# A two-helix minibinder against a phasin domain

The starting design is a 63-residue minibinder whose two helices, joined by a loop, lie against a largely helical phasin domain-containing protein from Actinomycetes.

Target sequence: MTSTDSTPAGGVDLEAVTQRVRDLSEQVVAQAKKNGLTFLEGYERVLKQMLDLEEQAAKGTGQDWATTLAATHANFVRESSEVFLGAVKNQLKS

Starting design: SPEEEFAEIYAEQKAQAAALIKAVEEEGGDNPEIVSEVRQFLLAIVSQFISLILEIEKEEKKK

Structure prediction before any mutation:
Amino acid sequence: MTSTDSTPAGGVDLEAVTQRVRDLSEQVVAQAKKNGLTFLEGYERVLKQMLDLEEQAAKGTGQDWATTLAATHANFVRESSEVFLGAVKNQLKS
Amino acid sequence: SPEEEFAEIYAEQKAQAAALIKAVEEEGGDNPEIVSEVRQFLLAIVSQFISLILEIEKEEKKK
């Protein structure tokens, strides 16, 4: 049996992160019932907070592979969101 | 392993995102159903990754 020291180097507050995810998820549901620019501003704010939380939680694991993969994933989501938002905002202007 | 699971899930998400982004580009960003689908998908894939990360921490605390 490999003894694993459970002392976290950067520690993630699991209960705080879980509650944050729950709160953000509830905002998403409320926004899903709206259309127009108002829901986009709520979406952008929630997505930004969730991406920050993803990277922060990954760093808290103390595992380099998790930190790297989470950053790569978050950048992919940011890029995808920019394309999506660009398409939506362009249509709203025309 | 958790690393391999994360990589597999990320690869699947990339394929799904590419298809949804293409749909937005083809049908236009003013289709409320497509806009809602992409928005929900992008938020869901971040939530899924956060959940996987939290499981890593939960397992570490059990040890």

The binder's helix 1 runs along target W65, H73, F76 and F84. Helix 2 makes a broader, mostly hydrophobic contact that includes target Y43, M50, E54 and V77. All structures and outcomes here come from computation, not from experiment.

Each variant is built on and compared with the working design, the best one so far. Replacements always refer to the binder.

## The helix faces around target H73 and F76

In helix 1, binder P2 rests on target W65, and binder A17 on target F76. In what direction, if any, would P2V+A17L move predicted binding? Steeply downward, with no reliable placement on the target. Leucine may be too large for the space beside F76, though the loss of proline could also matter.

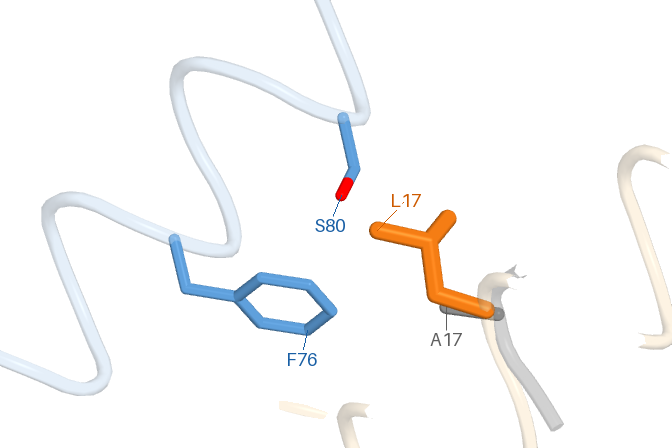
A17L is overlaid on the earlier pose near target F76 and S80, with the old side chain gray, the new one orange and target residues blue. These views use one predicted model apiece and draw its polar contacts as dashes; the text follows the consensus of the predictions, so the two can differ.

Binder I45, in helix 2, packs against target V77. Is the I45D variant predicted to bind better, worse or the same? Much worse. Aspartate loses V77 and only grazes target H73. A short, charged side chain probably cannot fill this nonpolar site and is costly to strip of water.

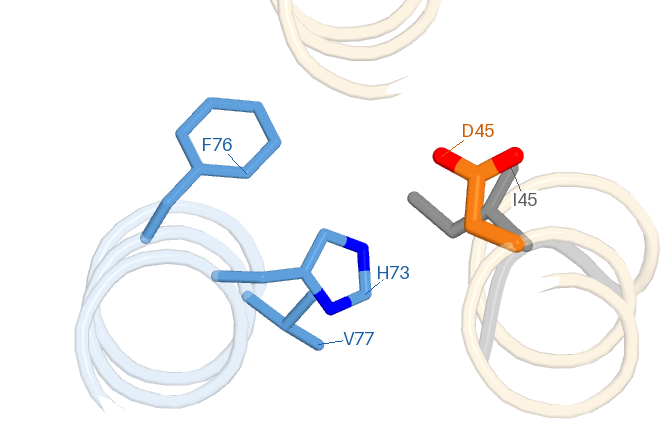
I45D is shown with target H73, F76 and V77.

Binder R39 lies against target A32, F39, Y43 and F84, while binder F49 meets target E54 and H73. Is the design expected to be a worse binder after R39Y+F49D? Yes, far worse, and its pose becomes uncertain. Aspartate beside E54 could bring charge repulsion, but the rigid tyrosine may also fit badly.

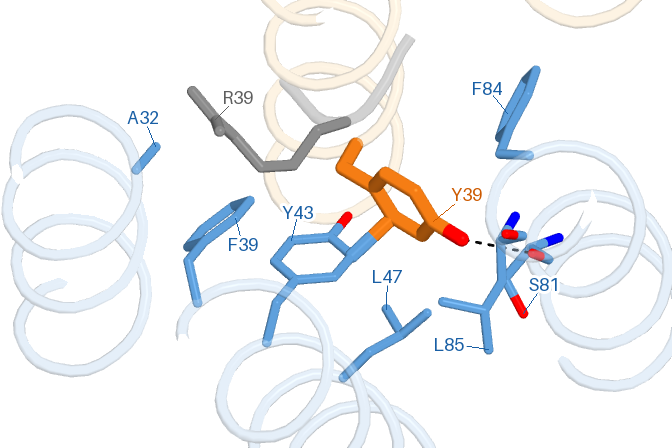
R39Y is shown among target A32, F39, Y43 and F84.

Does F49P alone, removing the ring that meets target E54 and H73, reduce predicted affinity? Yes, greatly, and no convincing complex emerges. Proline lacks the backbone hydrogen needed within a helix, so it may distort helix 2 as well as give up the ring's packing.

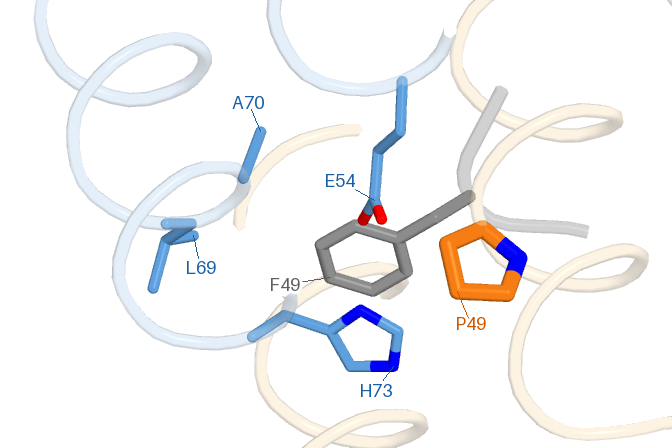
F49P is shown with target E54, L69 and H73.

Nearby in helix 2, binder S47 brushes target V21, S25 and M50, and binder I50 packs on target V21, M50, L53 and E54. Does modelled binding rise when these change along with F49, in S47Y+F49N+I50H? No, it falls sharply, leaving the placement in doubt. Two neighboring hydrophobic side chains become polar while a small one becomes bulky, and any of these could contribute.

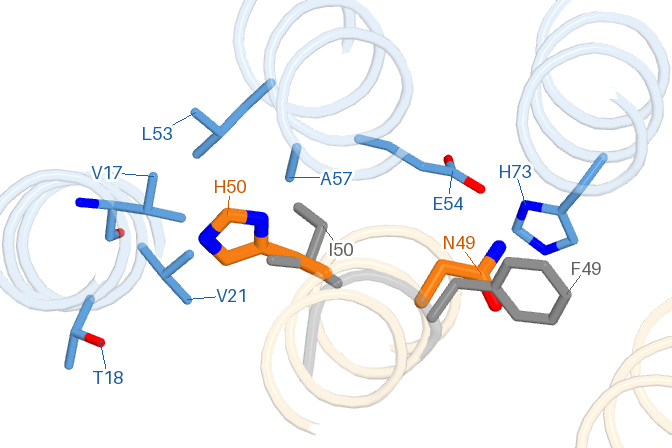
I50H and F49N are overlaid on the earlier pose near target V21, L53, E54 and H73.

Binder F6 covers target W65 and L69, and binder V38 touches target F84. Which way would F6G+V38I+F49Q, which also changes the ring beside target H73, move predicted binding? Far downward, without a dependable pose. Two aromatic rings disappear at once, and glycine may loosen helix 1, so no single replacement can be blamed.

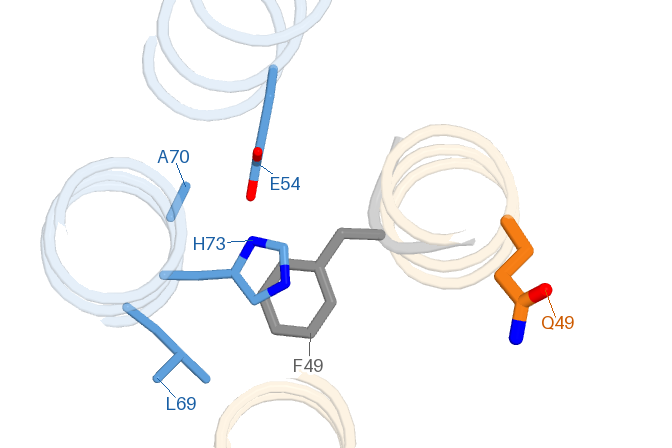
F49Q is overlaid on the earlier pose beside target E54, L69 and H73.

Binder Q13 hydrogen-bonds to target H73, and binder L43 sits against target V28, Y43 and L47. Is Q13W+L43M better, worse or the same for computed binding? Much worse, and the binder has no trustworthy placement. Methionine is a modest change, so bulky tryptophan at a polar contact is the more natural suspect, although the two are not tested apart.

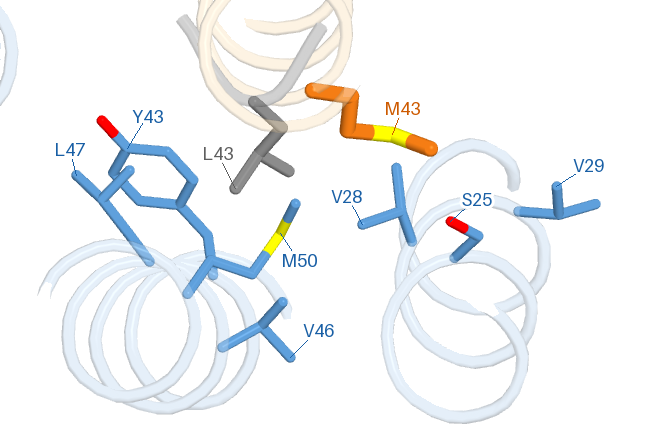
L43M is overlaid on the earlier pose near target V28, Y43 and L47.

F49L keeps a hydrophobic side chain where the ring meets target E54 and H73. Does it make a worse binder in the prediction? Yes, by a wide margin. Leucine still touches both residues, but binder E57 loses its hydrogen bond to the backbone of target T61. Position 49 seems to need the size or flat shape of phenylalanine as well as its hydrophobicity.

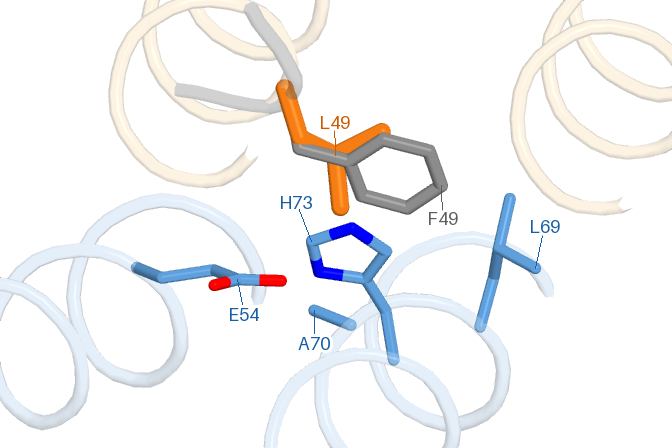
F49L is shown with target E54, L69, A70 and H73.

## The patch at target Y43 and its surroundings

Binder E3 lies against target W65, and binder R39 against target A32, F39, Y43 and F84. Does E3R+R39M reduce predicted affinity? No, it raises it, and this variant becomes the working design. R3 still touches W65. M39 packs on target F39 and Y43 and forms a backbone hydrogen bond with Y43, while binder L43 loses target V28. Methionine may suit this aromatic patch by offering reach without a buried charge, and arginine may pair well with the tryptophan ring. Either could account for the gain.

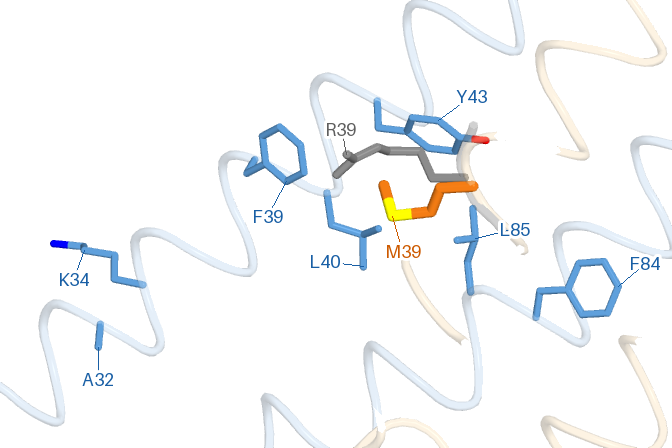
R39M is shown among target F39, L40, Y43 and F84.

Binder V46 nestles among target M50, L51 and V77, binder F49 meets target E54 and H73, and binder I50 now touches target L53 and E54. Does computed binding rise after V46F+F49E+I50W? No, it drops a long way, and the pose is unresolved. Two large rings may overfill the interface, while the new glutamate could repel target E54.

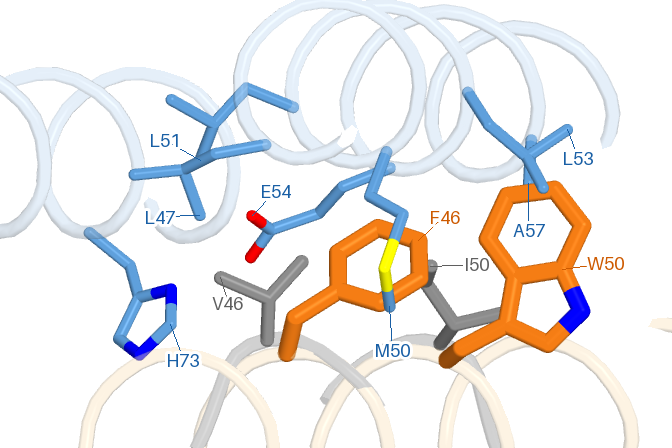
I50W and V46F are overlaid on the earlier pose near target M50, L51, L53 and E54.

In the binder's loop, G29 skims target A87, V88 and Q91, and D30 touches Q91. Binder M39 rests on target F39 and Y43. Where does G29K+D30E+M39Q take predicted binding? It stays about level, so the variant is not kept. K29 packs on Q91 and, like binder E25, gains a backbone hydrogen bond with it, but E30 has no steady contact. Q39 touches target F39, L40, Y43 and F84 without the hydrogen bond to Y43, and binder I50 loses target L53. Gains and losses may cancel.

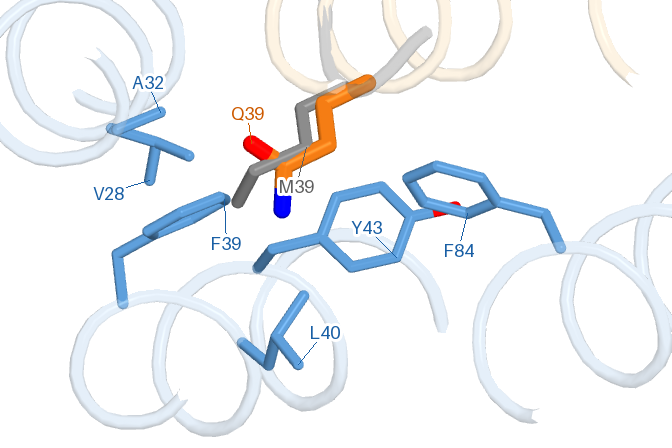
M39Q is shown near target F39, L40, Y43 and F84, with the old binder overlaid on the new pose.

## Helix 2, from target Q63 to V77

Near the end of helix 2, binder E60 hydrogen-bonds to Q63 in a target loop. Is E60V predicted to be better, worse or the same? About the same, and E60 stays. Valine packs against Q63 instead. A hydrogen bond at the edge of an interface competes with water, which may explain why it is so easily exchanged.

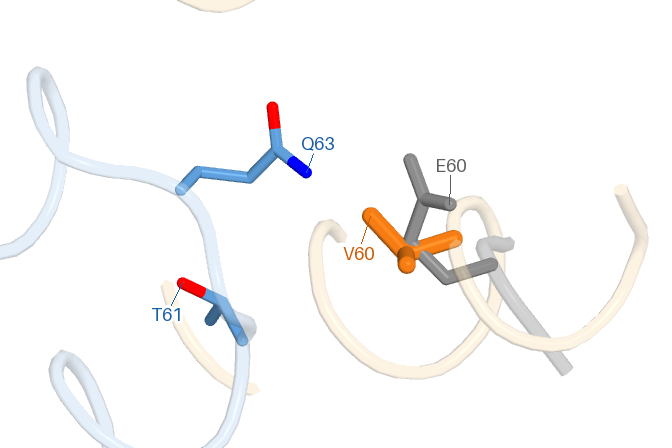
E60V is shown near target T61 and Q63, with the old binder overlaid on the new pose.

Binder I21 touches target F84, binder I50 touches target L53 and E54, and binder E60 bonds to target Q63. Is the design expected to bind worse after I21L+I50M+E60L? No, it binds about the same, and the working design stands. L21 and M50 keep their predecessors' partners, while L60 shifts to target T61. Binder F41 and L42 pick up target F84 and L85, with no clear benefit. These sites appear to tolerate hydrophobic side chains of similar size.

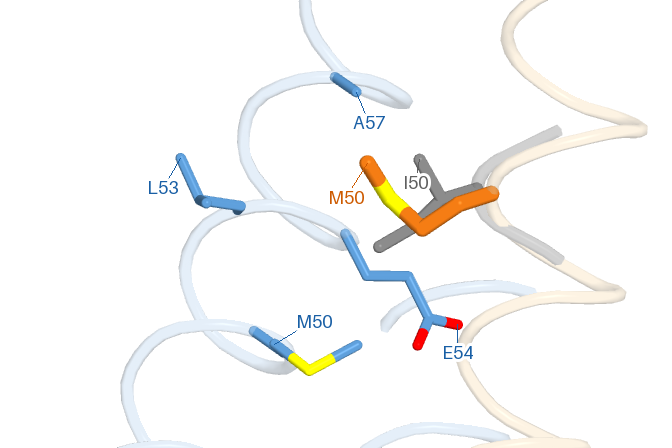
I50M is shown with target M50, L53, E54 and A57.

Binder R3 rests on target W65, binder F49 on target E54 and H73, and binder E57 on target T61. Does R3G+F49L+E57S reduce modelled affinity? Yes, it does. G3 and S57 are left barely in reach of their partners, while L49 keeps both of its own. All three side chains shrink, and the earlier result for F49L alone suggests that it contributes to the loss.

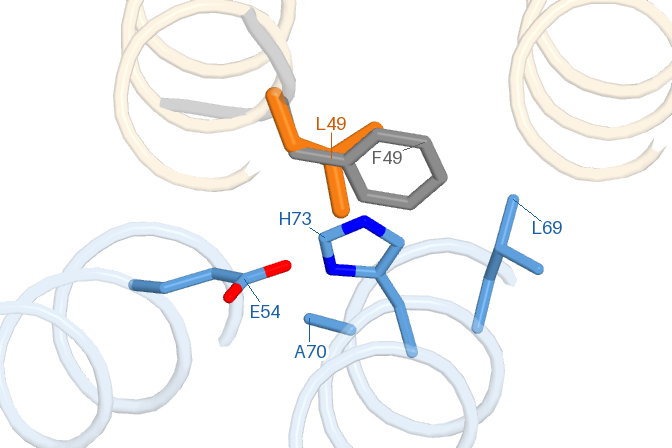
F49L is shown beside target E54, L69 and H73.

I45L changes the shape but not the size of the side chain on target V77. Does predicted binding rise? No, it falls. Leucine still meets V77, and binder F41 and L42 gain target F84 and L85, but binder L43 loses target L47. Isoleucine branches closer to the backbone, which may give a fit that leucine cannot reproduce without shifting its neighbors.

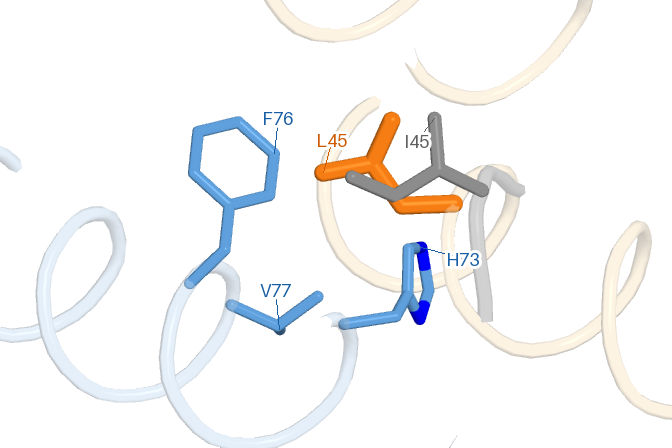
I45L is shown with target H73, F76 and V77.

## Along the target helix from F84 to W65

Binder V38, early in helix 2, packs against target F84. In what direction would V38T move computed binding? Upward, and it is carried into the working design. Threonine keeps the F84 contact, while binder E25 gains target V83 and binder F49 gains target L69. Threonine has nearly the shape of valine, so a subtle reseating is possible, but the contacts do not explain why the hydroxyl helps.

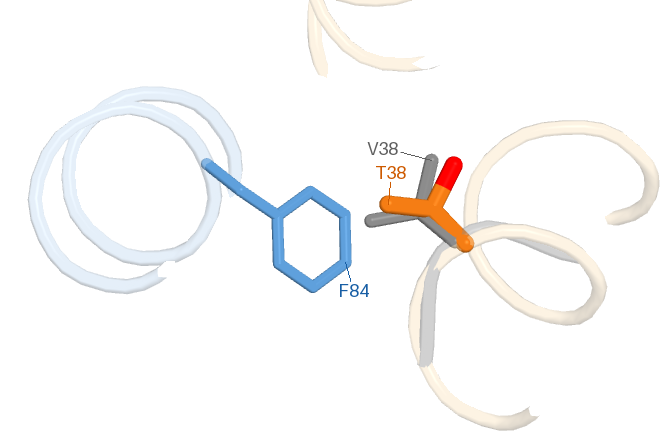
V38T is shown beside target F84.

Binder K14 lies along target F76, binder T38 touches target F84, and binder L43 meets target Y43 and L47. Is K14L+T38I+L43V better, worse or the same in the prediction? Much worse. L14 and I38 keep the same partners, while V43 now touches target S25, V28, Y43 and M50. Binder L42 and L54 gain target L47 and L14, respectively, but binder I21 loses target S80 and V83, and binder E25 also loses V83. The pattern suggests a shift that costs helix 1 some of its grip.

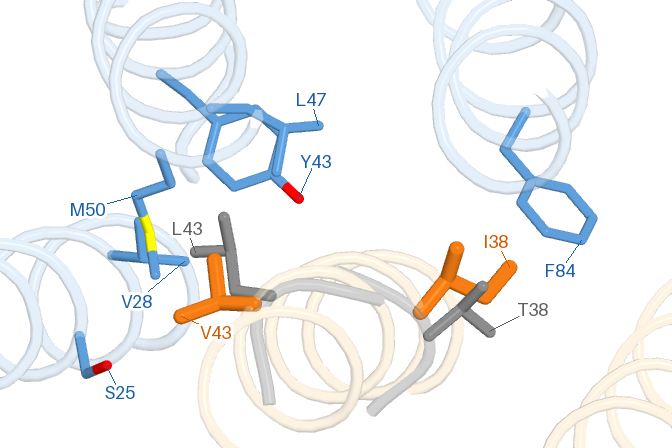
L43V and T38I are shown near target V28, Y43, M50 and F84, with the old binder overlaid on the new pose.

Binder F6 covers target W65 and L69, binder V35 touches target F84 and V88, and binder I56 touches target T61 and W65. Is the design predicted to be a worse binder after F6M+V35I+I56V? No, it binds better and becomes the working design. All three positions keep their partners. Binder E60 adds packing on target Q63, and binder E25 loses target V83. Slimmer side chains may settle more easily around W65, or isoleucine may fill more space near V88, but their effects cannot be separated.

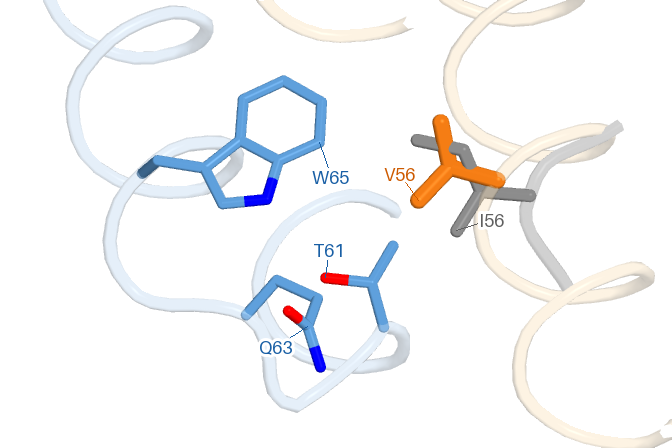
I56V is shown with target T61, Q63 and W65.

Binder Y10 spans target T72, H73 and F76, binder I45 meets target V77, and binder E57 lies against target G60 and T61. Does Y10L+I45A+E57K reduce expected affinity? Yes, it reduces it. L10 loses T72, A45 loses V77 and only brushes H73, and K57 makes just glancing contact with G60 and T61. Binder Q13 gains packing on F76, but this apparently cannot make up for the thinner contact elsewhere.

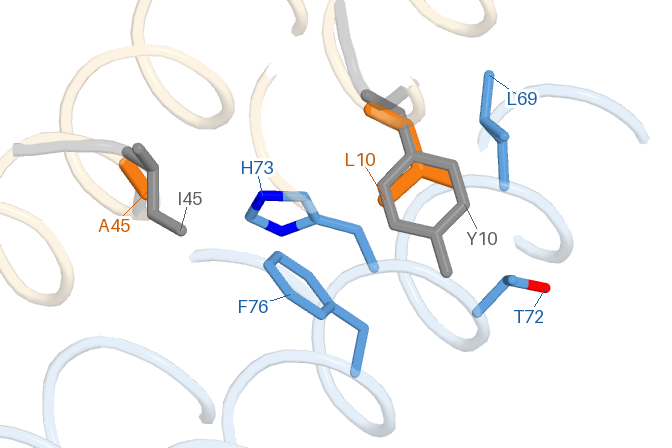
Y10L and I45A are shown near target T72, H73 and F76, with the old binder overlaid on the new pose.

## What this target wants from a binder

The best design carries E3R+F6M+V35I+V38T+R39M+I56V. It is predicted to bind far better than the starting design, and its interface is modelled with confidence.

Best design: SPREEMAEIYAEQKAQAAALIKAVEEEGGDNPEIISETMQFLLAIVSQFISLILEVEKEEKKK

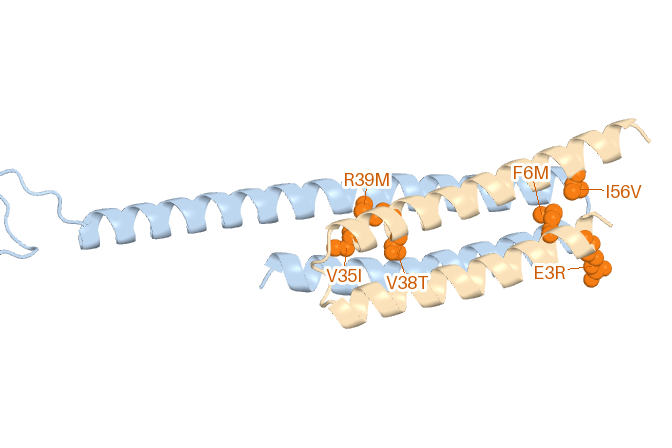
The whole final complex is shown with the target pale blue, the binder pale orange and the side chains that differ from the start as orange spheres.

The predictions favor a closely fitted hydrophobic face on helix 2. The clearest preferences are binder F49, against target E54, L69 and H73, and binder I45, against target V77. Even leucine lowers predicted binding at either position. Around them, binder L43, V46 and I50 supply medium-sized nonpolar side chains. On helix 1, the favored design keeps aromatic Y10 and hydrogen-bonding Q13 at target H73 and small A17 at target F76, although these are only ever changed in combinations.

Near target F84, the predictions favor threonine over valine at binder position 38, the only gain traced to a single replacement. Binder M39 on target F39 and Y43, binder I35 by target V88, and binder R3, M6 and V56 around target W65 are supported only as parts of groups. Binder position 60 accepts either glutamate or a hydrophobic side chain.

The predictions argue against aspartate at binder position 45, against proline at 49 and, less directly, against polar side chains at 49 or added bulk at 13, 17 and 46. They favor keeping the shape of the central contacts over simply adding new ones.